# Side-chain substitutions in a minibinder against an Asgard rhodanese-like protein

The target was a rhodanese-like domain-containing protein from the Asgard group.

Target sequence: MSWLIEIISREDLWSKIEKGDKFKLLDVRDTPDYKREHIVGALHVLIAKMDKKNLKKLLSEDDLIITYSKDVDCPASGIAAVKLQNLGYKNVLRYRGGWQEWKNSNLPTE

Starting minibinder sequence: DNLIFLEDEVLKKLYEKYKEYLSEKALKFLARLYRLYKKGIKFEVTVLKGKGYTVFRLWVKGKIINEIIFESEKVAEIFGLFVDRIVKLQ

Predicted complex (target, then binder):
Amino acid sequence: MSWLIEIISREDLWSKIEKGDKFKLLDVRDTPDYKREHIVGALHVLIAKMDKKNLKKLLSEDDLIITYSKDVDCPASGIAAVKLQNLGYKNVLRYRGGWQEWKNSNLPTE
Amino acid sequence: DNLIFLEDEVLKKLYEKYKEYLSEKALKFLARLYRLYKKGIKFEVTVLKGKGYTVFRLWVKGKIINEIIFESEKVAEIFGLFVDRIVKLQ
């Protein structure tokens, strides 16, 4: 079995946010980290809670979905992307740079 | 067209031997490499072997463009033959 994961750069993610493109941004970090501060517009989803029932509340199968986690060394955003593909979400990108890269770039957070 | 790489006779022979091991996703990755080669755009492919999986990462100008993940060592090894040939064509 194989999974092809497309990567989105910090610059392209910011461009989508800046232009108001339609997509769902998923923060898969631990709850305290998300509540403390996260990328503007991000929804919080724990990988352990990723199932079709929970995700139907947040996502449509045709949504463009972008996952991010802590930093470039953290595999969680890739694990999340794989899990989303297995659940039938066909338009999934991974923002590999994650929270650390975003924060260090002084880009918008909430 | 995910089969553009069959222009190369070595890749064509590999495909004839191993096509049943190559998913549509694997073909997409190979086609992207081959198009980069045809356009003269330099690329690198790095390989990470983990517990029960192998990851191939496509780098262009210091940025990762995408990655493909295999859970079979045999399939990853076969896939690697195609990648190695395309890298060598550069």
């Amino acid at each position: 079995m194989s999974w092809l994961i497309e990567i989105i750069s910090r610059e392209d993610l910011w461009s989508k946010i800046e232009k108001g493109d339609k997509f769902k941004l998923l923060d898969v970090r631990d709850t305290p980290d998300y509540k403390r501060e996260h990328i503007v517009g991000a929804l919080h989803v724990l990988i352990a809670k990723m199932d079709k029932k929970n995700l139907k509340k947040l996502l449509s199968e045709d949504d463009l979905i972008i996952t991010y986690s802590k930093d470039v060394d953290c595999p969680a955003s890739g694990i999340a992307a794989v899990k989303l593909q297995n659940l039938g979400y066909k338009n999934v990108l991974r923002y590999r740079g994650g929270w650390q890269e975003w924060k260090n770039s002084n880009l918008p957070t909430e | 067209d995910n089969l553009i790489f069959l222009e190369d006779e070595v890749l064509k022979k590999l495909y004839e031997k191993y096509k049943e091991y190559l998913s549509e996703k694997a073909l997409k990755f190979l086609a992207r490499l081959y198009r980069l080669y045809k356009k003269g755009i330099k690329f690198e492919v790095t390989v990470l072997k983990g517990k029960g999986y192998t990851v191939f990462r496509l780098w262009v100008k210091g940025k990762i463009i995408n990655e493909i993940i295999f859970e079979s060592e045999k399939v990853a090894e076969i896939f690697g033959l195609f990648v190695d040939r395309i890298v060598k064509l550069q």

All structures and changes in binding described here were predicted by computation, and none was measured.

## The binder's third strand and the loop after it

Trial 1 made the substitution E71D in the loop after the binder's third strand. E71 had formed a backbone hydrogen bond with target M1 and rested against target W3. Predicted affinity rose sharply, and the variant became the reference, the best design so far and the basis for the next trial. D71 kept both contacts, packed against M1 and added a hydrogen bond to its backbone. The shorter side chain may have fitted the end of the target chain better than glutamate did.

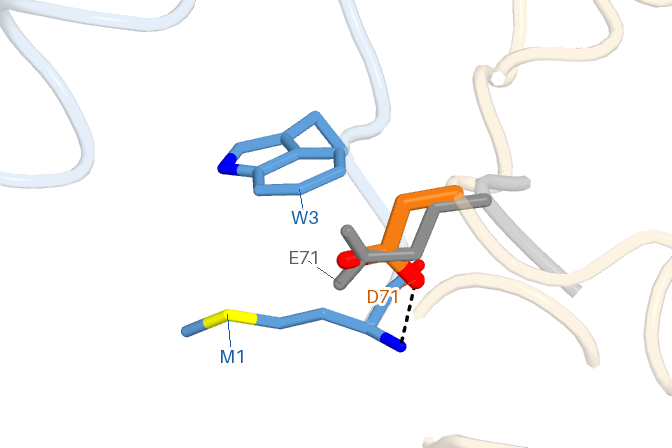
E71D beside target M1 and W3, with the old side chain in gray, the new one in orange and target residues in blue. Throughout, dashed lines are the polar contacts of just the one model drawn; the discussion ignores those that don't recur across predictions.

Trial 2 tested K63R in the third strand, where the lysine had a salt bridge with target E11. The ranking hardly moved, so K63 stayed. Arginine preserved the bridge and added a hydrogen bond to target S9, apparently of little value.

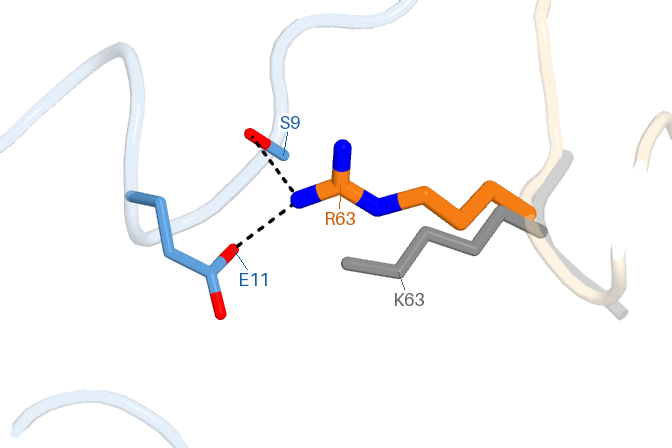
K63R with target S9 and E11.

Trial 3 introduced E67I farther along the strand. E67 had paired its backbone with target I5, touched target I7 and formed a salt bridge with target R94. The substitution was predicted to weaken binding greatly and was dropped. The binder could no longer be placed with confidence, possibly because isoleucine left R94 without its charge partner.

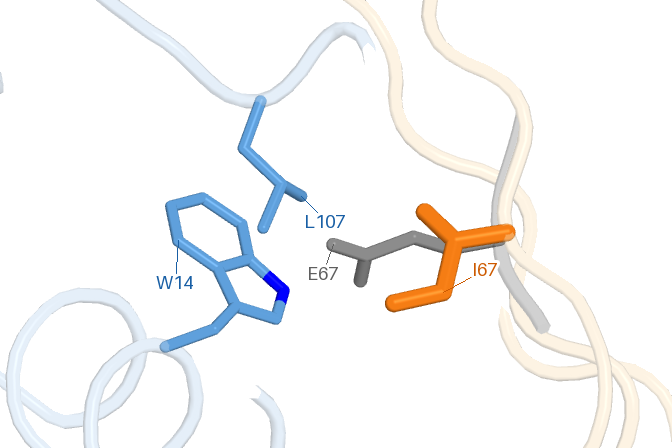
E67I with target W14 and L107, the old binder laid onto the new pose.

Trial 4 combined K63R, I64T and E67Y. Binder K63 and E67 had held the salt bridges to target E11 and R94, while I64 lay against target I7. The variant ranked far worse than the reference and had no reliable binding arrangement. Losing the acid at position 67 was again a plausible cause, though the effects could not be separated.

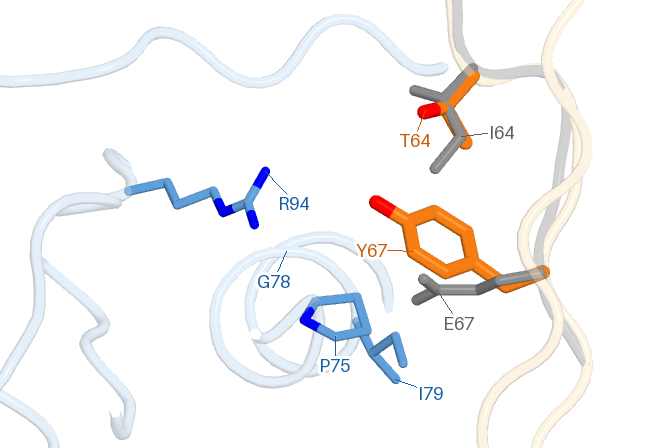
E67Y and I64T with target P75, G78, I79 and R94, the old binder superimposed on the new pose.

## Around target E6

Trial 5 made N66K, replacing a third-strand asparagine that touched and hydrogen-bonded to target E6. It came out behind in the prediction and was not kept. K66 contacted target L4 and formed a salt bridge with E6, but binder R32 lost its own bridge to E6, and binder I64 lost contact with target I7. The lysine probably competed with R32 for the same carboxylate.

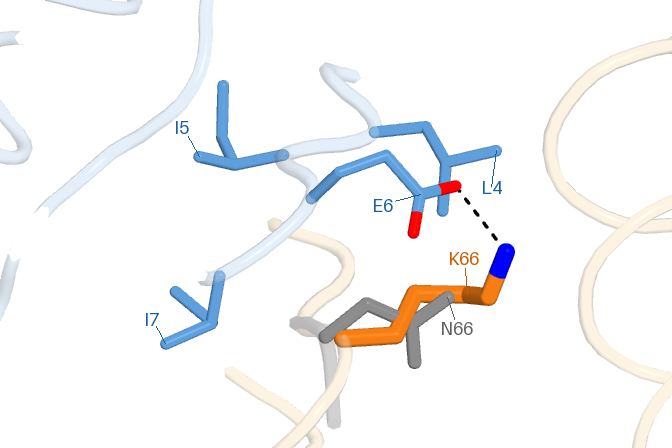
N66K with target L4, I5, E6 and I7.

Trial 6 tested R32L in the second helix, exchanging the arginine that bridged to target E6 for a hydrophobic residue. Predicted affinity fell steeply, and R32 stayed. No trustworthy complex emerged, which suggested that this charge pair helped to position the binder.

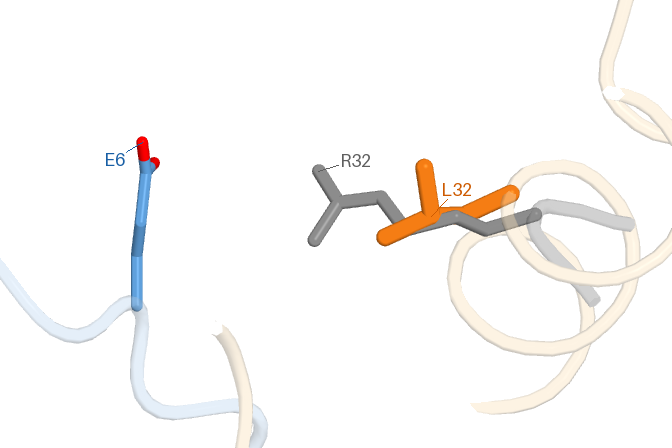
R32L with target E6.

Trial 7 changed the third strand with I65K, N66A and I69Y. I65 had shared a backbone hydrogen bond with target I7, N66 had bonded to target E6, and I69 had met target W3 through both backbone and side chain. The set was predicted to strengthen binding and became the reference. The backbone bonds survived, A66 only grazed the target, and Y69 reached beyond W3 to target I5 and the helical residues G78 and V82. Covering this nonpolar patch with a ring was a likely benefit, although the gain belonged to the three substitutions together.

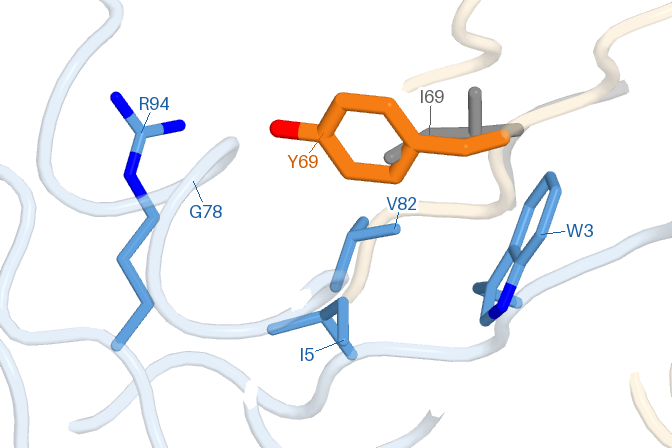
I69Y with target W3, I5, G78, V82 and R94.

## Target R94 and the patch beside W3

Trial 8 placed R57W in the second strand, where R57 sat close to the like charges of target R94 and R96. It was predicted to be very harmful and was discarded. The binder's placement became uncertain. Any relief from repulsion may have been outweighed by the bulk of tryptophan.

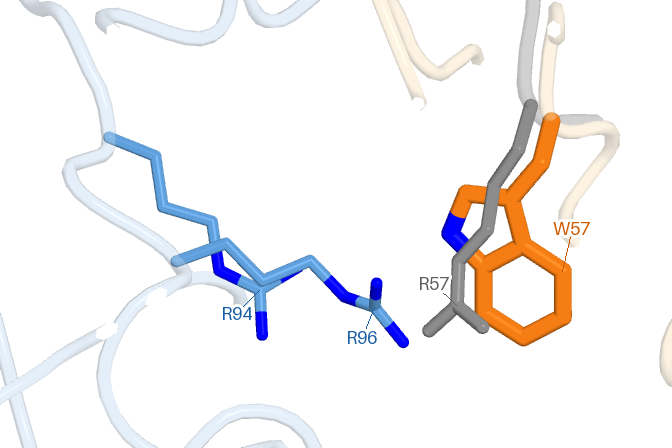
R57W with target R94 and R96.

Trial 9 made E67D, shortening the acid that paired with target I5, touched I7 and bridged to R94. It ranked far worse, so E67 remained. Aspartate retained the backbone bond and the salt bridge but lost the I7 contact. The position seemed to need the reach of glutamate as well as its charge.

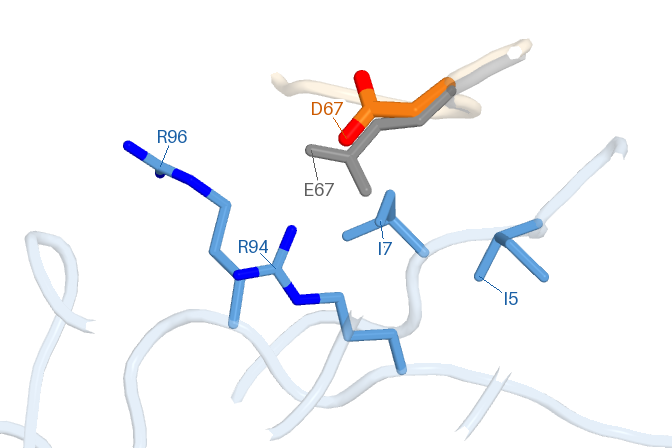
E67D with target I5, I7, R94 and R96.

Trial 10 tested Y69F, removing the hydroxyl from the ring that covered target W3, I5, G78 and V82. The variant came out far behind the reference in the prediction. F69 kept all these contacts except G78, and binder A66 settled against target E6. The hydroxyl appeared to matter, perhaps by extending the ring toward G78 or offering a polar contact, but the small change in contacts did not fully explain so large a loss.

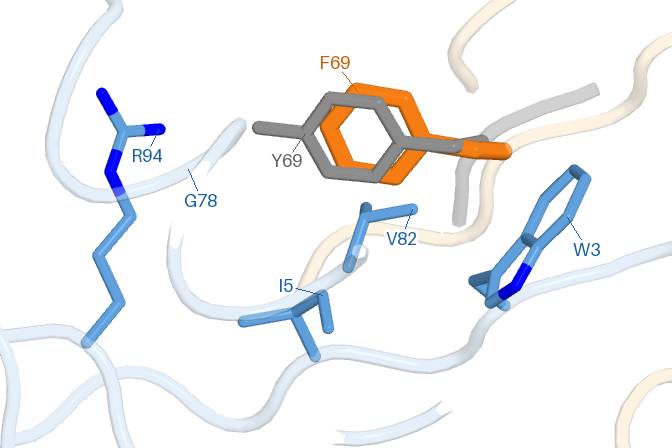
Y69F with target W3, I5, G78, V82 and R94.

## Along the target strand from S2 to I7

Trial 11 introduced K25A in the second helix, where the lysine had leaned on target L4. Predicted affinity rose, and the substitution joined the reference. A25 made only faint contact with target S2 and L4. No new contact at this position accounted for the gain, but confining a flexible lysine may have cost more than its packing returned.

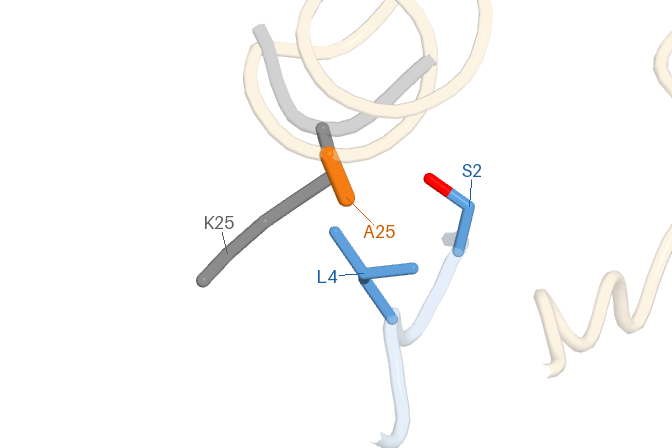
K25A with target S2 and L4.

Trial 12 combined R32Y, I68V and Y69M. R32 had bridged to target E6, and I68 had lain against target S2 and L4. Y69 had covered its patch and, in this reference, also hydrogen-bonded to target R94. The set was predicted to weaken binding severely and was rejected. Y32 had no lasting contact, V68 scarcely reached the target, and M69 held only W3. Binder A25 gained contact with W3, while I64 lost target I7. Earlier single substitutions made positions 32 and 69 both likely contributors.

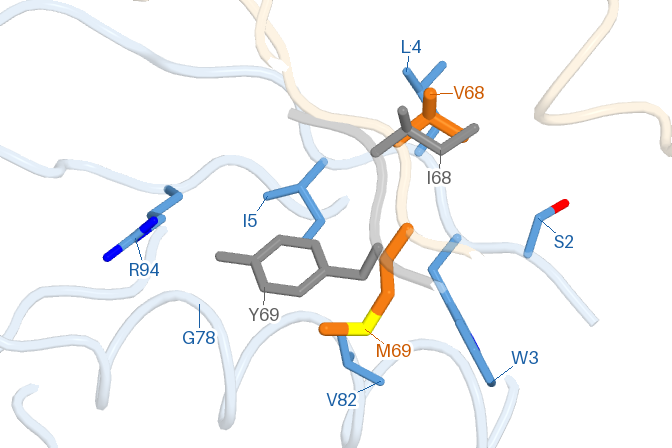
Y69M and I68V with target S2, W3, L4, I5, G78, V82 and R94.

Trial 13 made I64Y at a third-strand position that touched target I7 and R96. It ranked worse and was set aside. Tyrosine met the same two residues, so the ring may have added bulk with nothing further to grip.

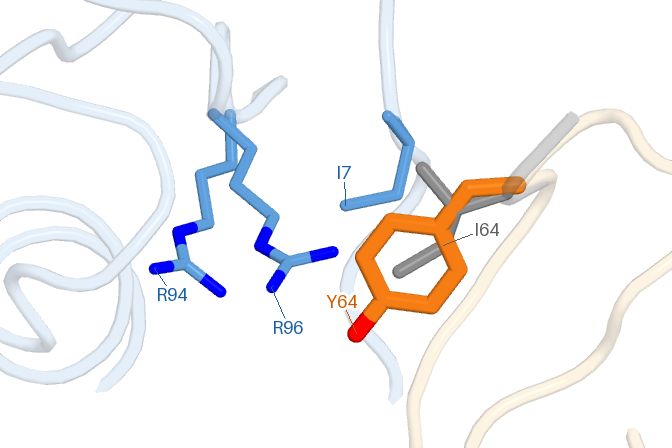
I64Y with target I7, R94 and R96.

Trial 14 tried I64A on the same isoleucine beside target I7 and R96. This was predicted to be helpful and gave the next reference. A64 nearly lost touch with both, and binder I68 left target L4, but binder R57 now packed against R96 and E67 against R94. A small residue probably let its neighbors approach the target arginines, consistent with the result for tyrosine.

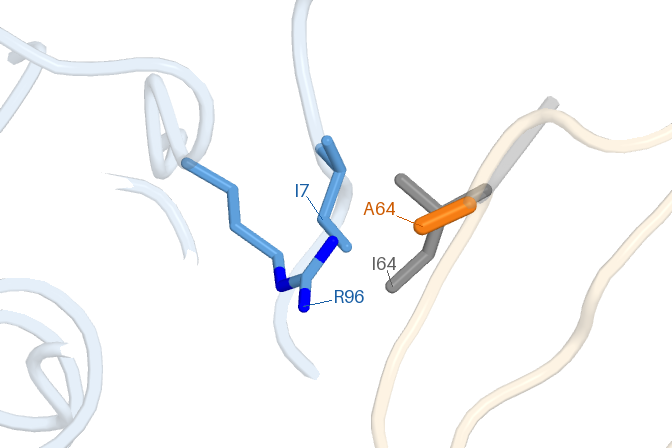
I64A with target I7 and R96.

## The rim near the target helix and N-terminus

Trial 15 combined I4E, Y53F and A66T. Binder I4, in a loop, had no persistent target contact, Y53 in the second strand brushed target P75 and I79, and A66 touched target E6. The set was predicted to be harmless but no better, and the reference stood. Binder E4 found no partner, F53 met target W3 and V82, and T66 touched target L4 and hydrogen-bonded to E6. Binder K51 also reached target I79, but E67 stopped packing against R94, which may have offset these additions.

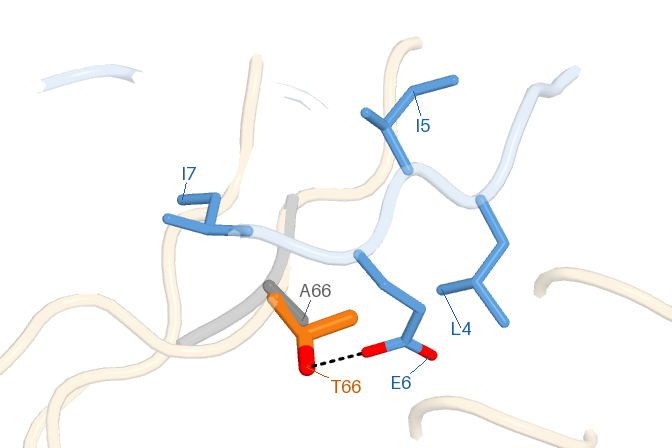
A66T with target L4, I5, E6 and I7.

Trial 16 made Y53F, Y69I and D71K. Y53 had skimmed the target helix, Y69 had spanned target W3, I5, G78 and V82, and D71 had held target M1 and W3. Predicted affinity fell, and none was kept. F53 made no stable contact, I69 and K71 retained only W3, and E67 lost its packing against R94. Binder K63 gained a salt bridge to target E11, and A64 a contact with I7. Uncovering the nonpolar patch was a likely cause, though it was not isolated.

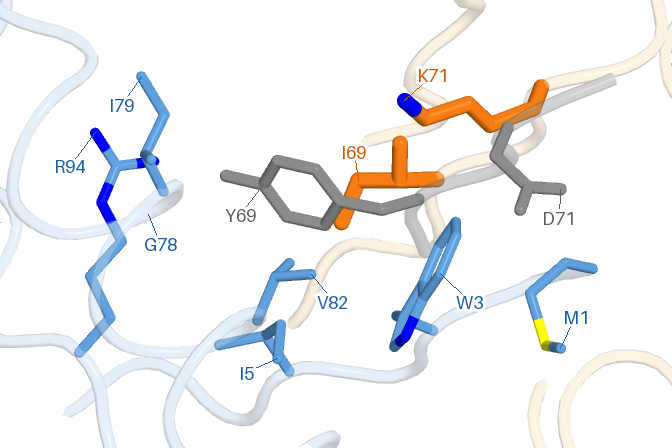
Y69I and D71K with target M1, W3, I5, G78, I79, V82 and R94.

Trial 17 tested D71R alone, reversing the charge beside target M1 and W3. It ranked about level with the reference, which kept D71. R71 touched W3 but lost M1, and E67 again lost its packing against R94. New contacts from binder K51 to target P75 and I79, and from Y53 to W3, may have compensated. Neither a short side chain nor a negative charge seemed essential here.

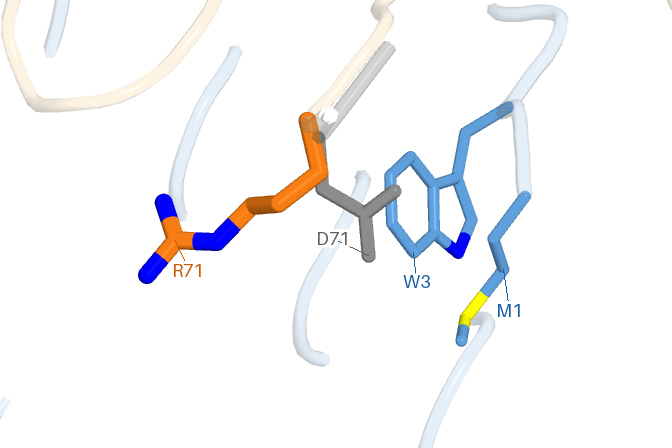
D71R with target M1 and W3.

## The interface as a whole

The best design was the reference from trial 14, carrying K25A, I64A, I65K, N66A, I69Y and E71D. It ranked far better than the start, and its interface was predicted with confidence.

Final sequence: DNLIFLEDEVLKKLYEKYKEYLSEAALKFLARLYRLYKKGIKFEVTVLKGKGYTVFRLWVKGKAKAEIYFDSEKVAEIFGLFVDRIVKLQ

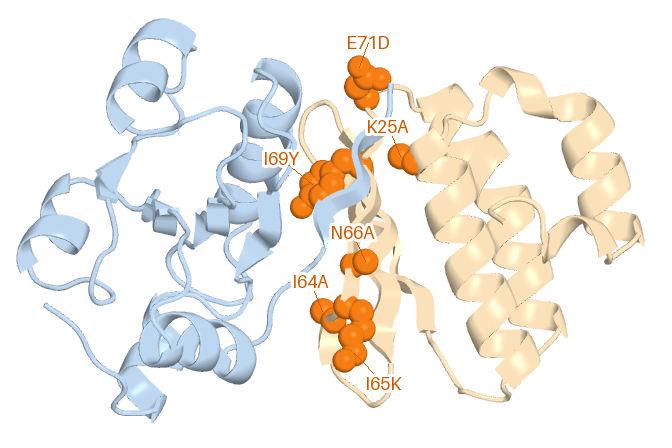
The final complex, with the target in pale blue, the binder in pale orange and side chains that differ from the start as orange spheres.

The predictions favored a binder whose backbone at positions 65, 67, 69 and 71 paired with target I7, I5, W3 and M1. Three binder side chains appeared to carry the interface: arginine at 32 for target E6, glutamate at 67 for target R94 and I7, and tyrosine at 69 for the patch of W3, I5, G78 and V82. Alanine was preferred at 25 and 64. At 71, aspartate ranked well above glutamate, and arginine did about as well as aspartate.

The predictions disfavored removing the charge at binder position 32 or 67, shortening E67, or taking even the hydroxyl from Y69. They also argued against a lysine at 66 that could compete for target E6, and against large aromatic rings at 57 and 64, beside the target's arginines.